Minibinder substitutions against a Sandaracinus amylolyticus TetR family regulator

The binder covers a largely helical surface of the target, a TetR family transcriptional regulator from Sandaracinus amylolyticus, where exposed hydrophobic side chains lie among polar and charged ones. Every structure and outcome here comes from computation, with no binding measured.

Target sequence: MGSKRAKKKPSVKSKTREEPRRRVPERTRETLIAAAAALFHEQGLDAPSLDAICERAGYTRGAFYVHFASRDELVGAVVEKAMKDFLDAIVAEGAGDLRSIVAAFVKAVEEGRFPVSQRMRASQVLEACARSWELTVKYLGVMVSARERLAEVLRTSQAAGVVREDLRAEPIADMLLALVMGAQIATQLGAPYDARAVEAELMRMLEPPDGERRRRRGA

Starting binder, 92 residues: MSLFDRLEELLDEIENEDDFEEVEELIKELLDTLMDILKTEDLSEEDAEYLKRSLIEIYALVFQIDENPDNRREIVKKIVKKGREVNKRLRR

The predicted pose of the binder on its target:
């Protein structure tokens, strides 16, 4: 037992109360995040009150404050989860295949969802970031990670002969992420966005010319 | 104890901790401490920008841990290395 581990102290704050872990059930926190995300999607980032979020989740304000110090912390958790779910969907669905990732994106746009597993809009994220440096740092960190992962998928697709080899993966990853954000905004504003036409032209630009495509490089 | 002393203490603890659940908690405290430095210390504009970019880099590494369970210890080493670079620069 040398638990001095007790270090929980960082928490330092030395809260010496009973085991904090027990008082912060994982299910409660996730339920609050899910309720907030749904209400933000339905009503915008600012309209849902903390009471409305707690009521939708089935919990009290007291239970909320066990998990979050503020509404802004909850907003940050919602944003972080949305981007993590988006990246996980890319990994699980793409399996390193750009065509599958683009198809999943098109389907999500057609179904009025974005990111694929969370419905928080890009405009809401940007508005929250404008008010919180902490959220901006988290968001940019997630974006850097997404960019690196997408660049890896692009390089794998280049090696497989699906994407032309004369393109630099990182700038293309930047372009694809910007396109995703632009599509989100267009859809949110009700502009007619033809996701399938965009997907077709994108793949045409990224695929090797016919002659190079036959080069299939298989190992 | 100054925030920079706390930062150094956290980096040492992270580096020496074998229990990964505890490592994740310590990294959260590391990020909170770095954010507190940005909010409360009287940093030059140049140092504040450096710290902001460093925080972005560390958050990107933290996000990658969930995606790379087989490499998570290497990612933690990168976080510690960056944290020590930040501490060294900002203390002086």
């Amino acid at each position: 037992m040398g638990s001095k581990r007790a270090k929980k102290k960082p928490s330092v704050k030395s809260k010496t109360r009973e085991e904090p872990r027990r008082r912060v059930p994982e299910r409660t926190r996730e339920t609050l995040i899910a309720a907030a995300a749904a209400l933000f999607h339905e009503q915008g980032l600012d309209a849902p009150s903390l009471d409305a979020i707690c009521e939708r989740a089935g919990y009290t304000r007291g239970a909320f404050y066990v998990h979050f110090a503020s509404r802004d912390e909850l907003v940050g958790a919602v944003v972080e989860k949305a981007m993590k779910d988006f990246l996980d969907a890319i990994v699980a669905e793409g399996a390193g295949d750009l065509r599958s990732i683009v198809a999943a994106f098109v389907k999500a746009v057609e179904e009025g969802r974005f990111p694929v597993s969370q419905r928080m809009r890009a405009s809401q994220v940007l508005e929250a970031c404008a008010r919180s440096w902490e959220l901006t740092v988290k968001y940019l960190g997630v974006m850097v990670s997404a960019r690196e992962r997408l660049a890896e998928v692009l390089r794998t697709s280049q090696a497989a002969g699906v994407v032309r080899e004369d393109l630099r993966a990182e700038p293309i990853a930047d372009m694809l992420l910007a396109l995703v954000m632009g599509a989100q905004i267009a859809t949110q504003l009700g502009a007619p966005y033809d996701a399938r036409a965009v997907e077709a032209e994108l793949m045409r630009m990224l695929e090797p010319p016919d002659g190079e495509r036959r080069r299939r490089r298989g190992a | 104890m100054s925030l920079f002393d706390r930062l150094e203490e956290l980096l040492d603890e992270i580096e020496n901790e074998d229990d990964f659940e505890e490592v994740e908690e310590l990294i959260k405290e590391l990020l909170d401490t770095l954010m507190d430095i940005l909010k409360t210390e009287d940093l030059s504009e140049e140092d504040a920008e450096y710290l902001k970019r460093s925080l972005i880099e560390i958050y990107a590494l933290v996000f990658q841990i969930d995606e790379n369970p087989d490499n998570r210890r290497e990612i933690v080493k990168k976080i510690v290395k960056k944290g020590r670079e930040v501490n060294k620069r900002l203390r002086r």

At the start, the binder's helix 3 runs along the target from Trp133 past Val137 and Gly141 to Glu148, also reaching Lys84, while its helix 2 meets Glu134 and Val137. Substitutions always refer to the binder, and each mutant is built on and compared with the incumbent, the best design so far.

Mutant 1. The E29I/F63R variant is predicted to be a weaker binder than the incumbent. Binder Phe63, in helix 3, rests against target Lys84 and Val142, whereas position 29 has no lasting contact. The mutant finds no reliable pose. Arginine may be repelled by Lys84, though E29I could also be responsible.

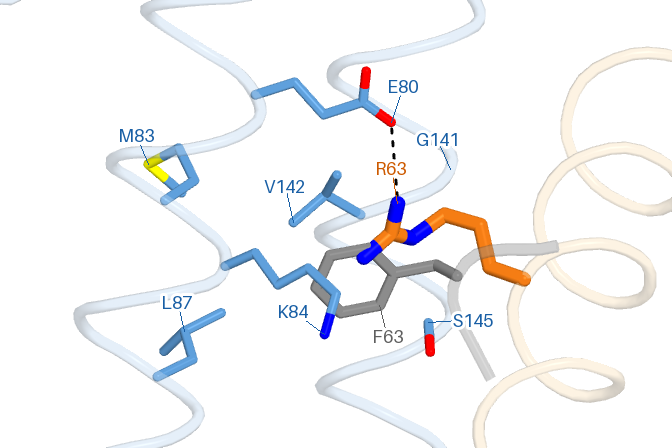
F63R with target Lys84, Leu87 and Val142, showing the old side chain in gray, the new one in orange and target residues in blue. Throughout, dashed lines are the polar contacts of just the one model drawn; the text counts only contacts that most of the models share.

Mutant 2. Should the binder carry L26M, K52R and E67A, its predicted affinity holds about steady. Binder Ala67 removes an acid near target Asp88 but only grazes Arg149. Binder Arg52 gives up the lysine's contact with target Trp133 and merely brushes Val137, and position 26 stays off the interface. A small gain and loss may cancel. The incumbent stays.

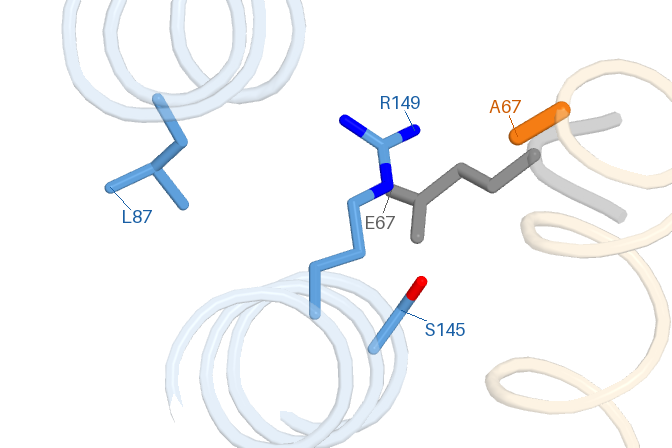
E67A with target Leu87, Ser145 and Arg149.

Mutant 3. With Q64N and E67H, both in helix 3, modelled recognition of the target improves. The pose shifts, and the shorter amide of binder Asn64 hydrogen-bonds to target Ser145 in place of Glu148. Binder His67 removes the like-charge pairing with target Asp88 and lies against Arg149, plausibly adding packing that alanine cannot. Either substitution may contribute, and both are carried forward.

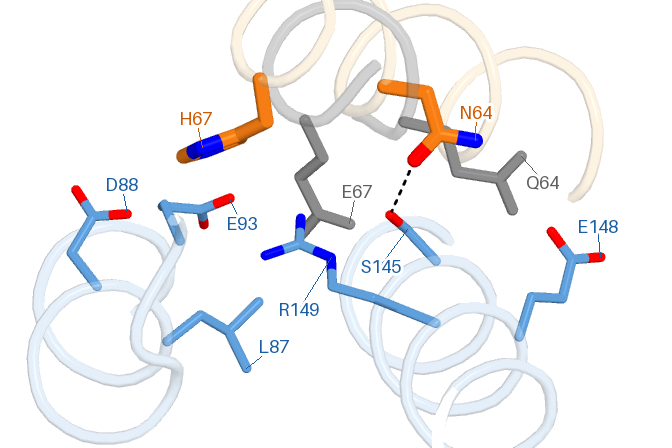
E67H and Q64N with target Asp88, Ser145, Glu148 and Arg149.

Mutant 4. The E25F/I56M variant is expected to bind far less strongly than the incumbent. Binder Ile56 sits on target Val137 and Leu140, while Glu25 has no regular partner. No dependable pose emerges. The longer methionine may fit this hydrophobic spot badly, but its effect cannot be separated from that of E25F.

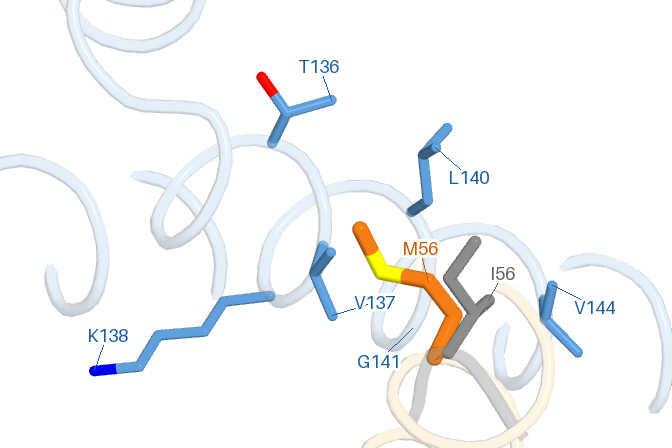
I56M, overlaid on the earlier design's pose, with target Val137, Leu140 and Gly141.

Mutant 5. The computed effect of E29L, L55V and A60I on binding is strongly negative. Binder Ala60 fits against target Gly141, Val144 and Ser145, Leu55 skims Val137, and Glu29 has no stable contact. The pose again becomes uncertain. An alanine facing a glycine lets helices approach closely, so isoleucine may wedge them apart, although the other substitutions remain suspects.

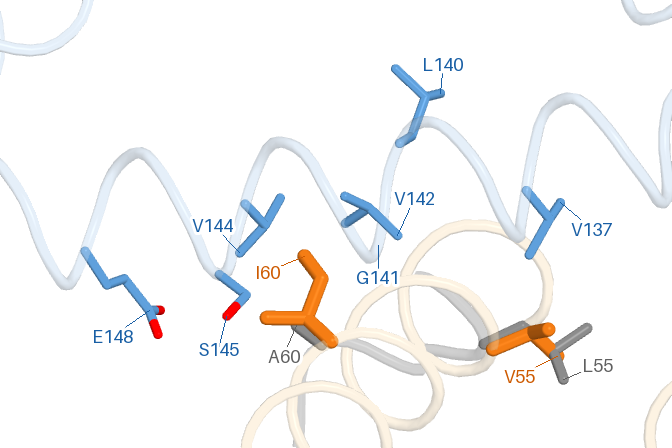
A60I and L55V, overlaid on the earlier design's pose, with target Val137, Gly141, Val144 and Ser145.

Mutant 6. For E21D, L38G and K52F, the predicted verdict is an improved binder. Binder Lys52 has no settled contact in the incumbent, but Phe52 covers target Trp133, Thr136, Val137 and Leu140. Binder Gly38 gives up most of the leucine's contact with Trp133, and position 21 remains outside the interface. As the pose moves, binder Leu55 settles on target Val137, while Tyr59 leaves it and Asp66 loses its salt bridge to target Lys84. Burying the aromatic ring is the likeliest source of the gain. All three substitutions are kept.

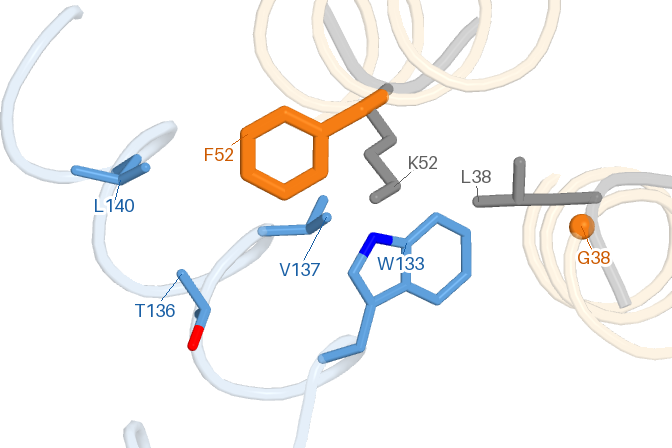
K52F and L38G with target Trp133, Thr136, Val137 and Leu140.

Mutant 7. Set against the incumbent, M35V/N64T is predicted to be an equivalent binder. Binder Val35, in helix 2, keeps target Trp133 and Glu134 but falls short of Val137, which binder Tyr59 picks up. Binder Thr64 preserves the hydrogen bond to target Ser145, suggesting that either small polar side chain serves. Neither substitution is kept.

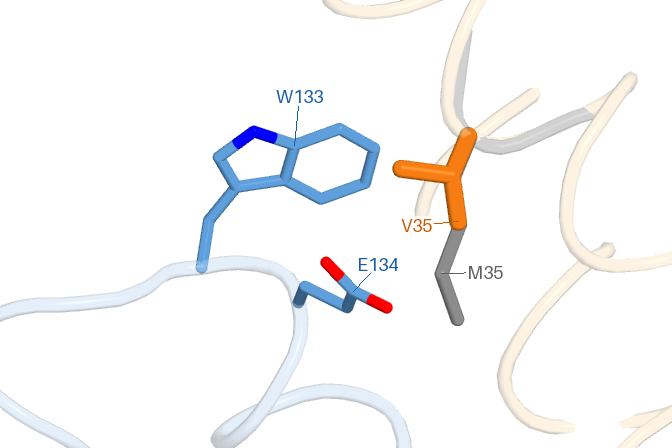
M35V with target Trp133 and Glu134, the old binder overlaid on the new pose.

Mutant 8. With M35H and I56V, expected affinity stays about level. Binder His35 also lets go of target Val137, and binder Tyr59 again takes it up, here in a shifted pose. Binder Val56 holds target Val137 and Leu140 as isoleucine does, so the extra methyl group seems dispensable. The incumbent is unchanged.

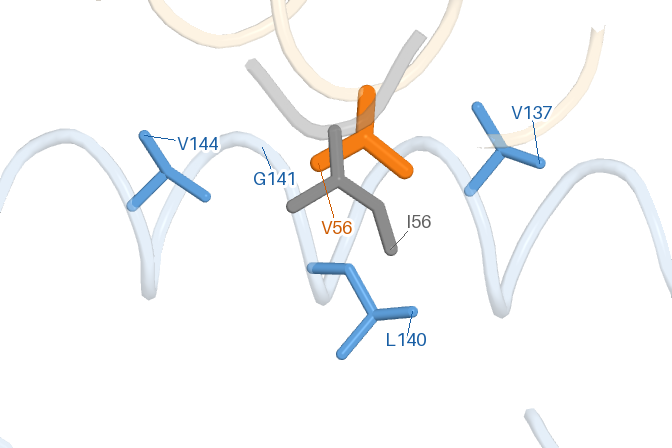
I56V with target Val137, Leu140, Gly141 and Val144.

Mutant 9. In the L55F/F63W variant, predicted recognition is far poorer than in the incumbent. Binder Phe55 keeps the leucine's partners, target Trp133 and Val137. Binder Trp63 adds target Met83 to the phenylalanine's Lys84, Leu87, Val142 and Ser145. These contacts do not explain the drop, though the larger rings may crowd the interface.

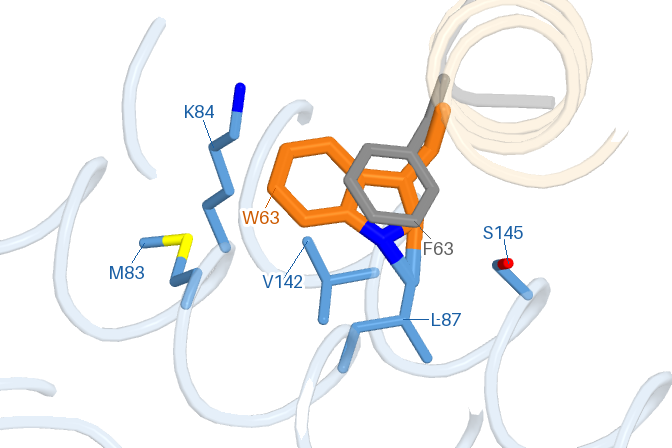
F63W with target Met83, Lys84, Leu87, Val142 and Ser145.

Mutant 10. The models suggest that K39H/F52W binds much less strongly. Binder His39, in helix 2, loses the lysine's salt bridge to target Glu134. Binder Trp52 stays on target Trp133, Thr136 and Val137 but misses Leu140, perhaps because the larger ring seats differently. Either loss could matter, and a new contact from binder His67 to target Lys84 does not make up for them.

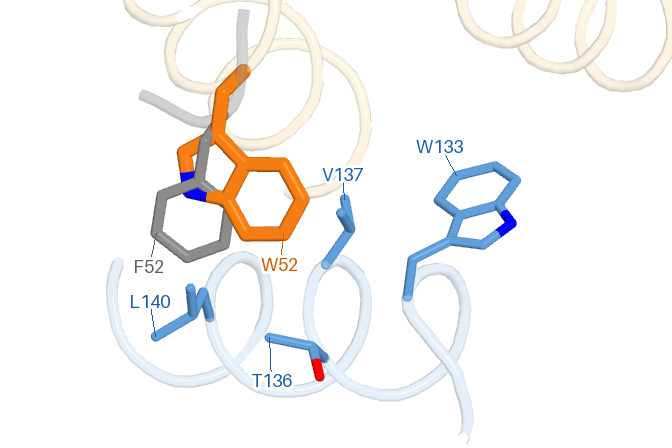
F52W with target Trp133, Thr136, Val137 and Leu140.

Mutant 11. The predicted effect of E25D, A48F and I56V is strongly positive. Binder Ala48, in helix 3, does not engage the target, but Phe48 reaches its Trp133. Binder Val56 retains target Val137 and Leu140, and position 25 still has no partner. Since I56V is also part of the neutral mutant 8, the new aromatic pairing is the most plausible cause. All three substitutions enter the incumbent.

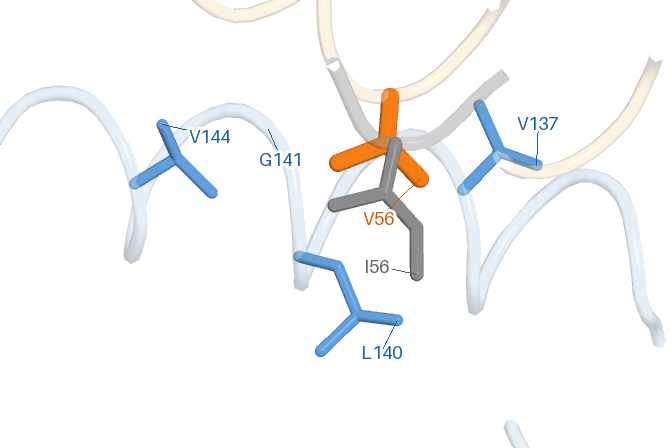
I56V with target Val137, Leu140, Gly141 and Val144.

Mutant 12. R53E with F63T yields, by prediction, an improved binder. Position 53 has no persistent contact either way. Binder Thr63 keeps only target Ser145, abandoning Lys84, Leu87 and Val142, and in the shifted pose binder Tyr59 takes over Val142. Less bulk at 63 may let the helix settle better, consistent with the arginine and tryptophan mutants, but the charge reversal at 53 may also help. Both are carried forward.

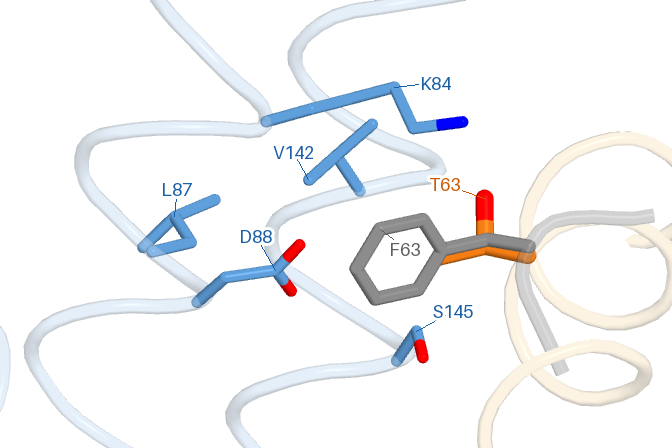
F63T with target Lys84, Leu87, Val142 and Ser145.

Mutant 13. The E17Y/D19E/A60R variant is computed to be a far weaker binder than the incumbent. The binder's loop positions 17 and 19 stay clear of the target. Binder Arg60 keeps target Val144, reaches Ser145 and forms a salt bridge with Glu148, but loses the alanine's contact with Gly141. The pose moves, and binder His67 hydrogen-bonds to target Arg149. As with isoleucine, bulk at 60 probably spoils the close helix packing, outweighing the new polar bonds.

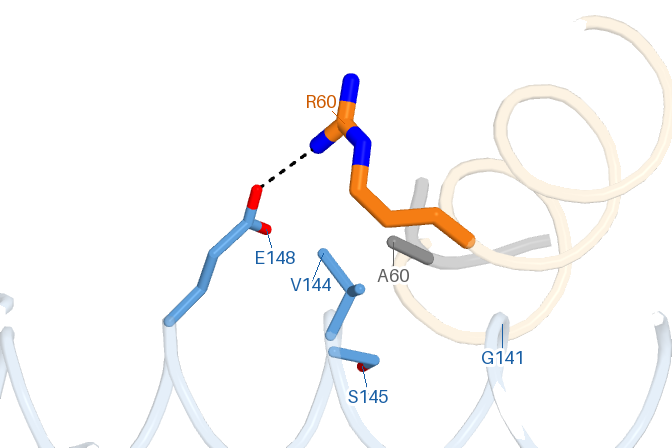
A60R with target Gly141, Val144, Ser145 and Glu148.

Mutant 14. Should the binder carry M1P, L31F and M35I, its modelled affinity remains about the same. In helix 2, binder Ile35 keeps target Trp133 and Glu134 but releases Val137 and Lys138, which Phe31 newly covers as the pose shifts. Position 1 is outside the interface. This looks like an even trade, and the incumbent stands.

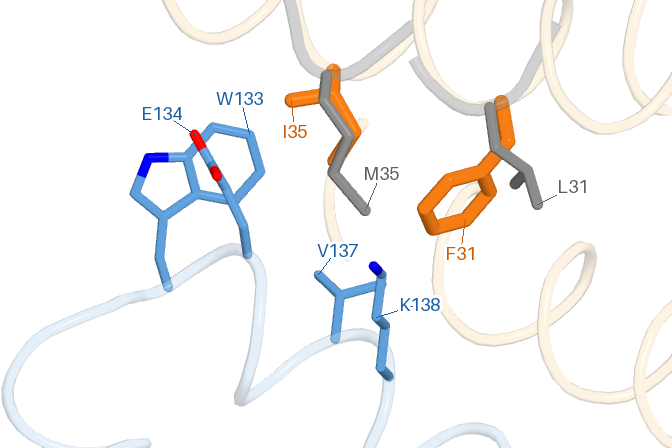
M35I and L31F with target Trp133, Glu134, Val137 and Lys138.

Mutant 15. With D19Y and L55I, predicted recognition is poorer. Binder Tyr19 only grazes target Ser14, and Ile55 meets target Trp133 and Val137 just as leucine does. The contacts offer no clear explanation, although beta-branched isoleucine generally suits a helix less well.

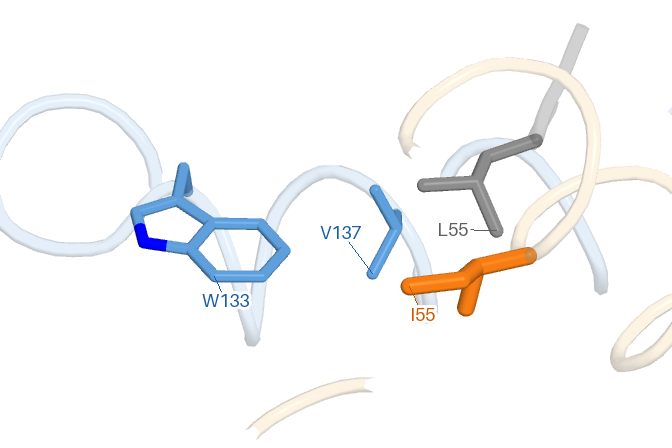
L55I with target Trp133 and Val137.

Mutant 16. M35I/D66E is expected to bind about as strongly as the incumbent. Binder Ile35 again releases target Val137 and Lys138, while the longer Glu66 gains a salt bridge to target Lys84 that Asp66 now lacks. Binder Tyr59 gains target Val137 but loses its hydrogen bond to Glu80, and binder Lys39 parts from target Glu134. The exchanges appear to balance, and neither substitution is kept.

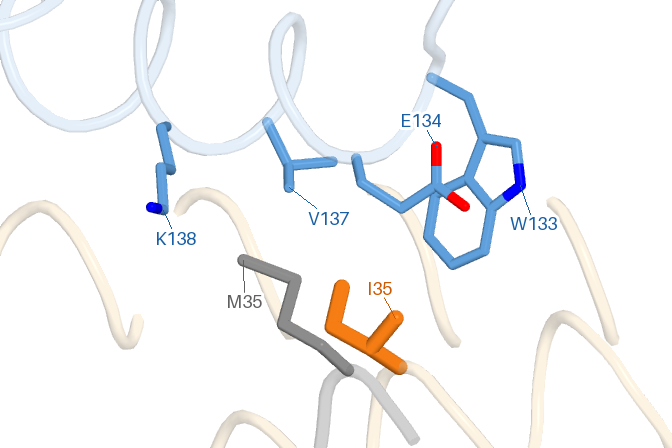
M35I with target Trp133, Glu134, Val137 and Lys138.

Mutant 17. The modelled effect of E17K and F48Y on binding is negative. Position 17 remains away from the target, while binder Tyr48 makes only glancing contact with target Trp133, where phenylalanine packs well. The hydroxyl may displace the ring, which would support the reading of mutant 11, though E17K is not ruled out.

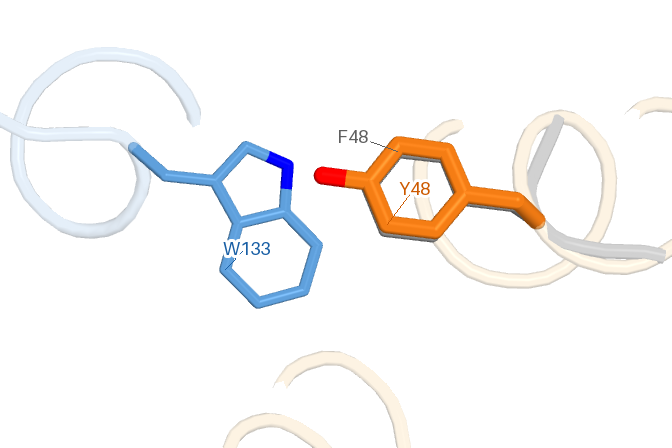
F48Y with target Trp133, the old binder overlaid on the new pose.

The best design is mutant 12, carrying E21D, E25D, L38G, A48F, K52F, R53E, I56V, F63T, Q64N and E67H. It is predicted to bind far better than the start, with a confidently modelled interface.

Final sequence: MSLFDRLEELLDEIENEDDFDEVEDLIKELLDTLMDIGKTEDLSEEDFEYLFESLVEIYALVTNIDHNPDNRREIVKKIVKKGREVNKRLRR

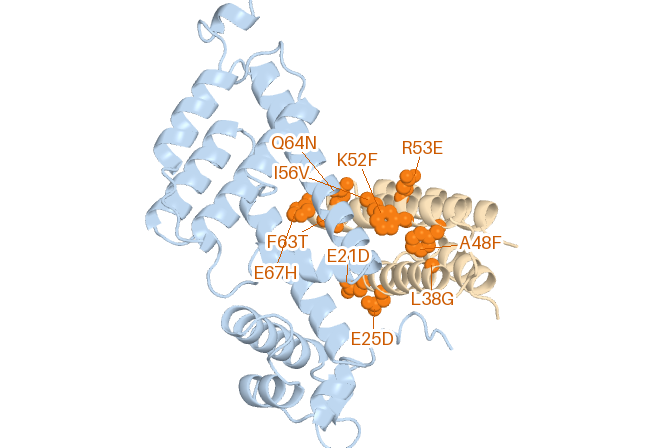
The final complex, with the target in pale blue, the binder in pale orange and side chains that differ from the start as orange spheres.

The predictions favor well-fitted hydrophobic cover over target Trp133, Val137 and Leu140, supplied by binder Phe48, Phe52, Leu55 and valine or isoleucine at 56. Beside these, binder Lys39 pairs with target Glu134, and position 35 tolerates methionine, valine, isoleucine or histidine. In the middle, the models prefer binder Ala60 against target Gly141 and Val144, with Tyr59 lying over Lys138, Gly141 and Val142 and hydrogen-bonding to Glu80. At the far end they favor small polar residues at binder 63 and 64 against target Ser145, and His67, which hydrogen-bonds to target Asp88 and rests on Arg149.

Because substitutions come in groups, what to avoid is inferred: bulk at binder 60, arginine or tryptophan at 63, methionine at 56, larger aromatics at 48 and 52, replacements for Leu55, and an acid facing target Asp88. Additional contacts or salt bridges do not by themselves raise predicted affinity.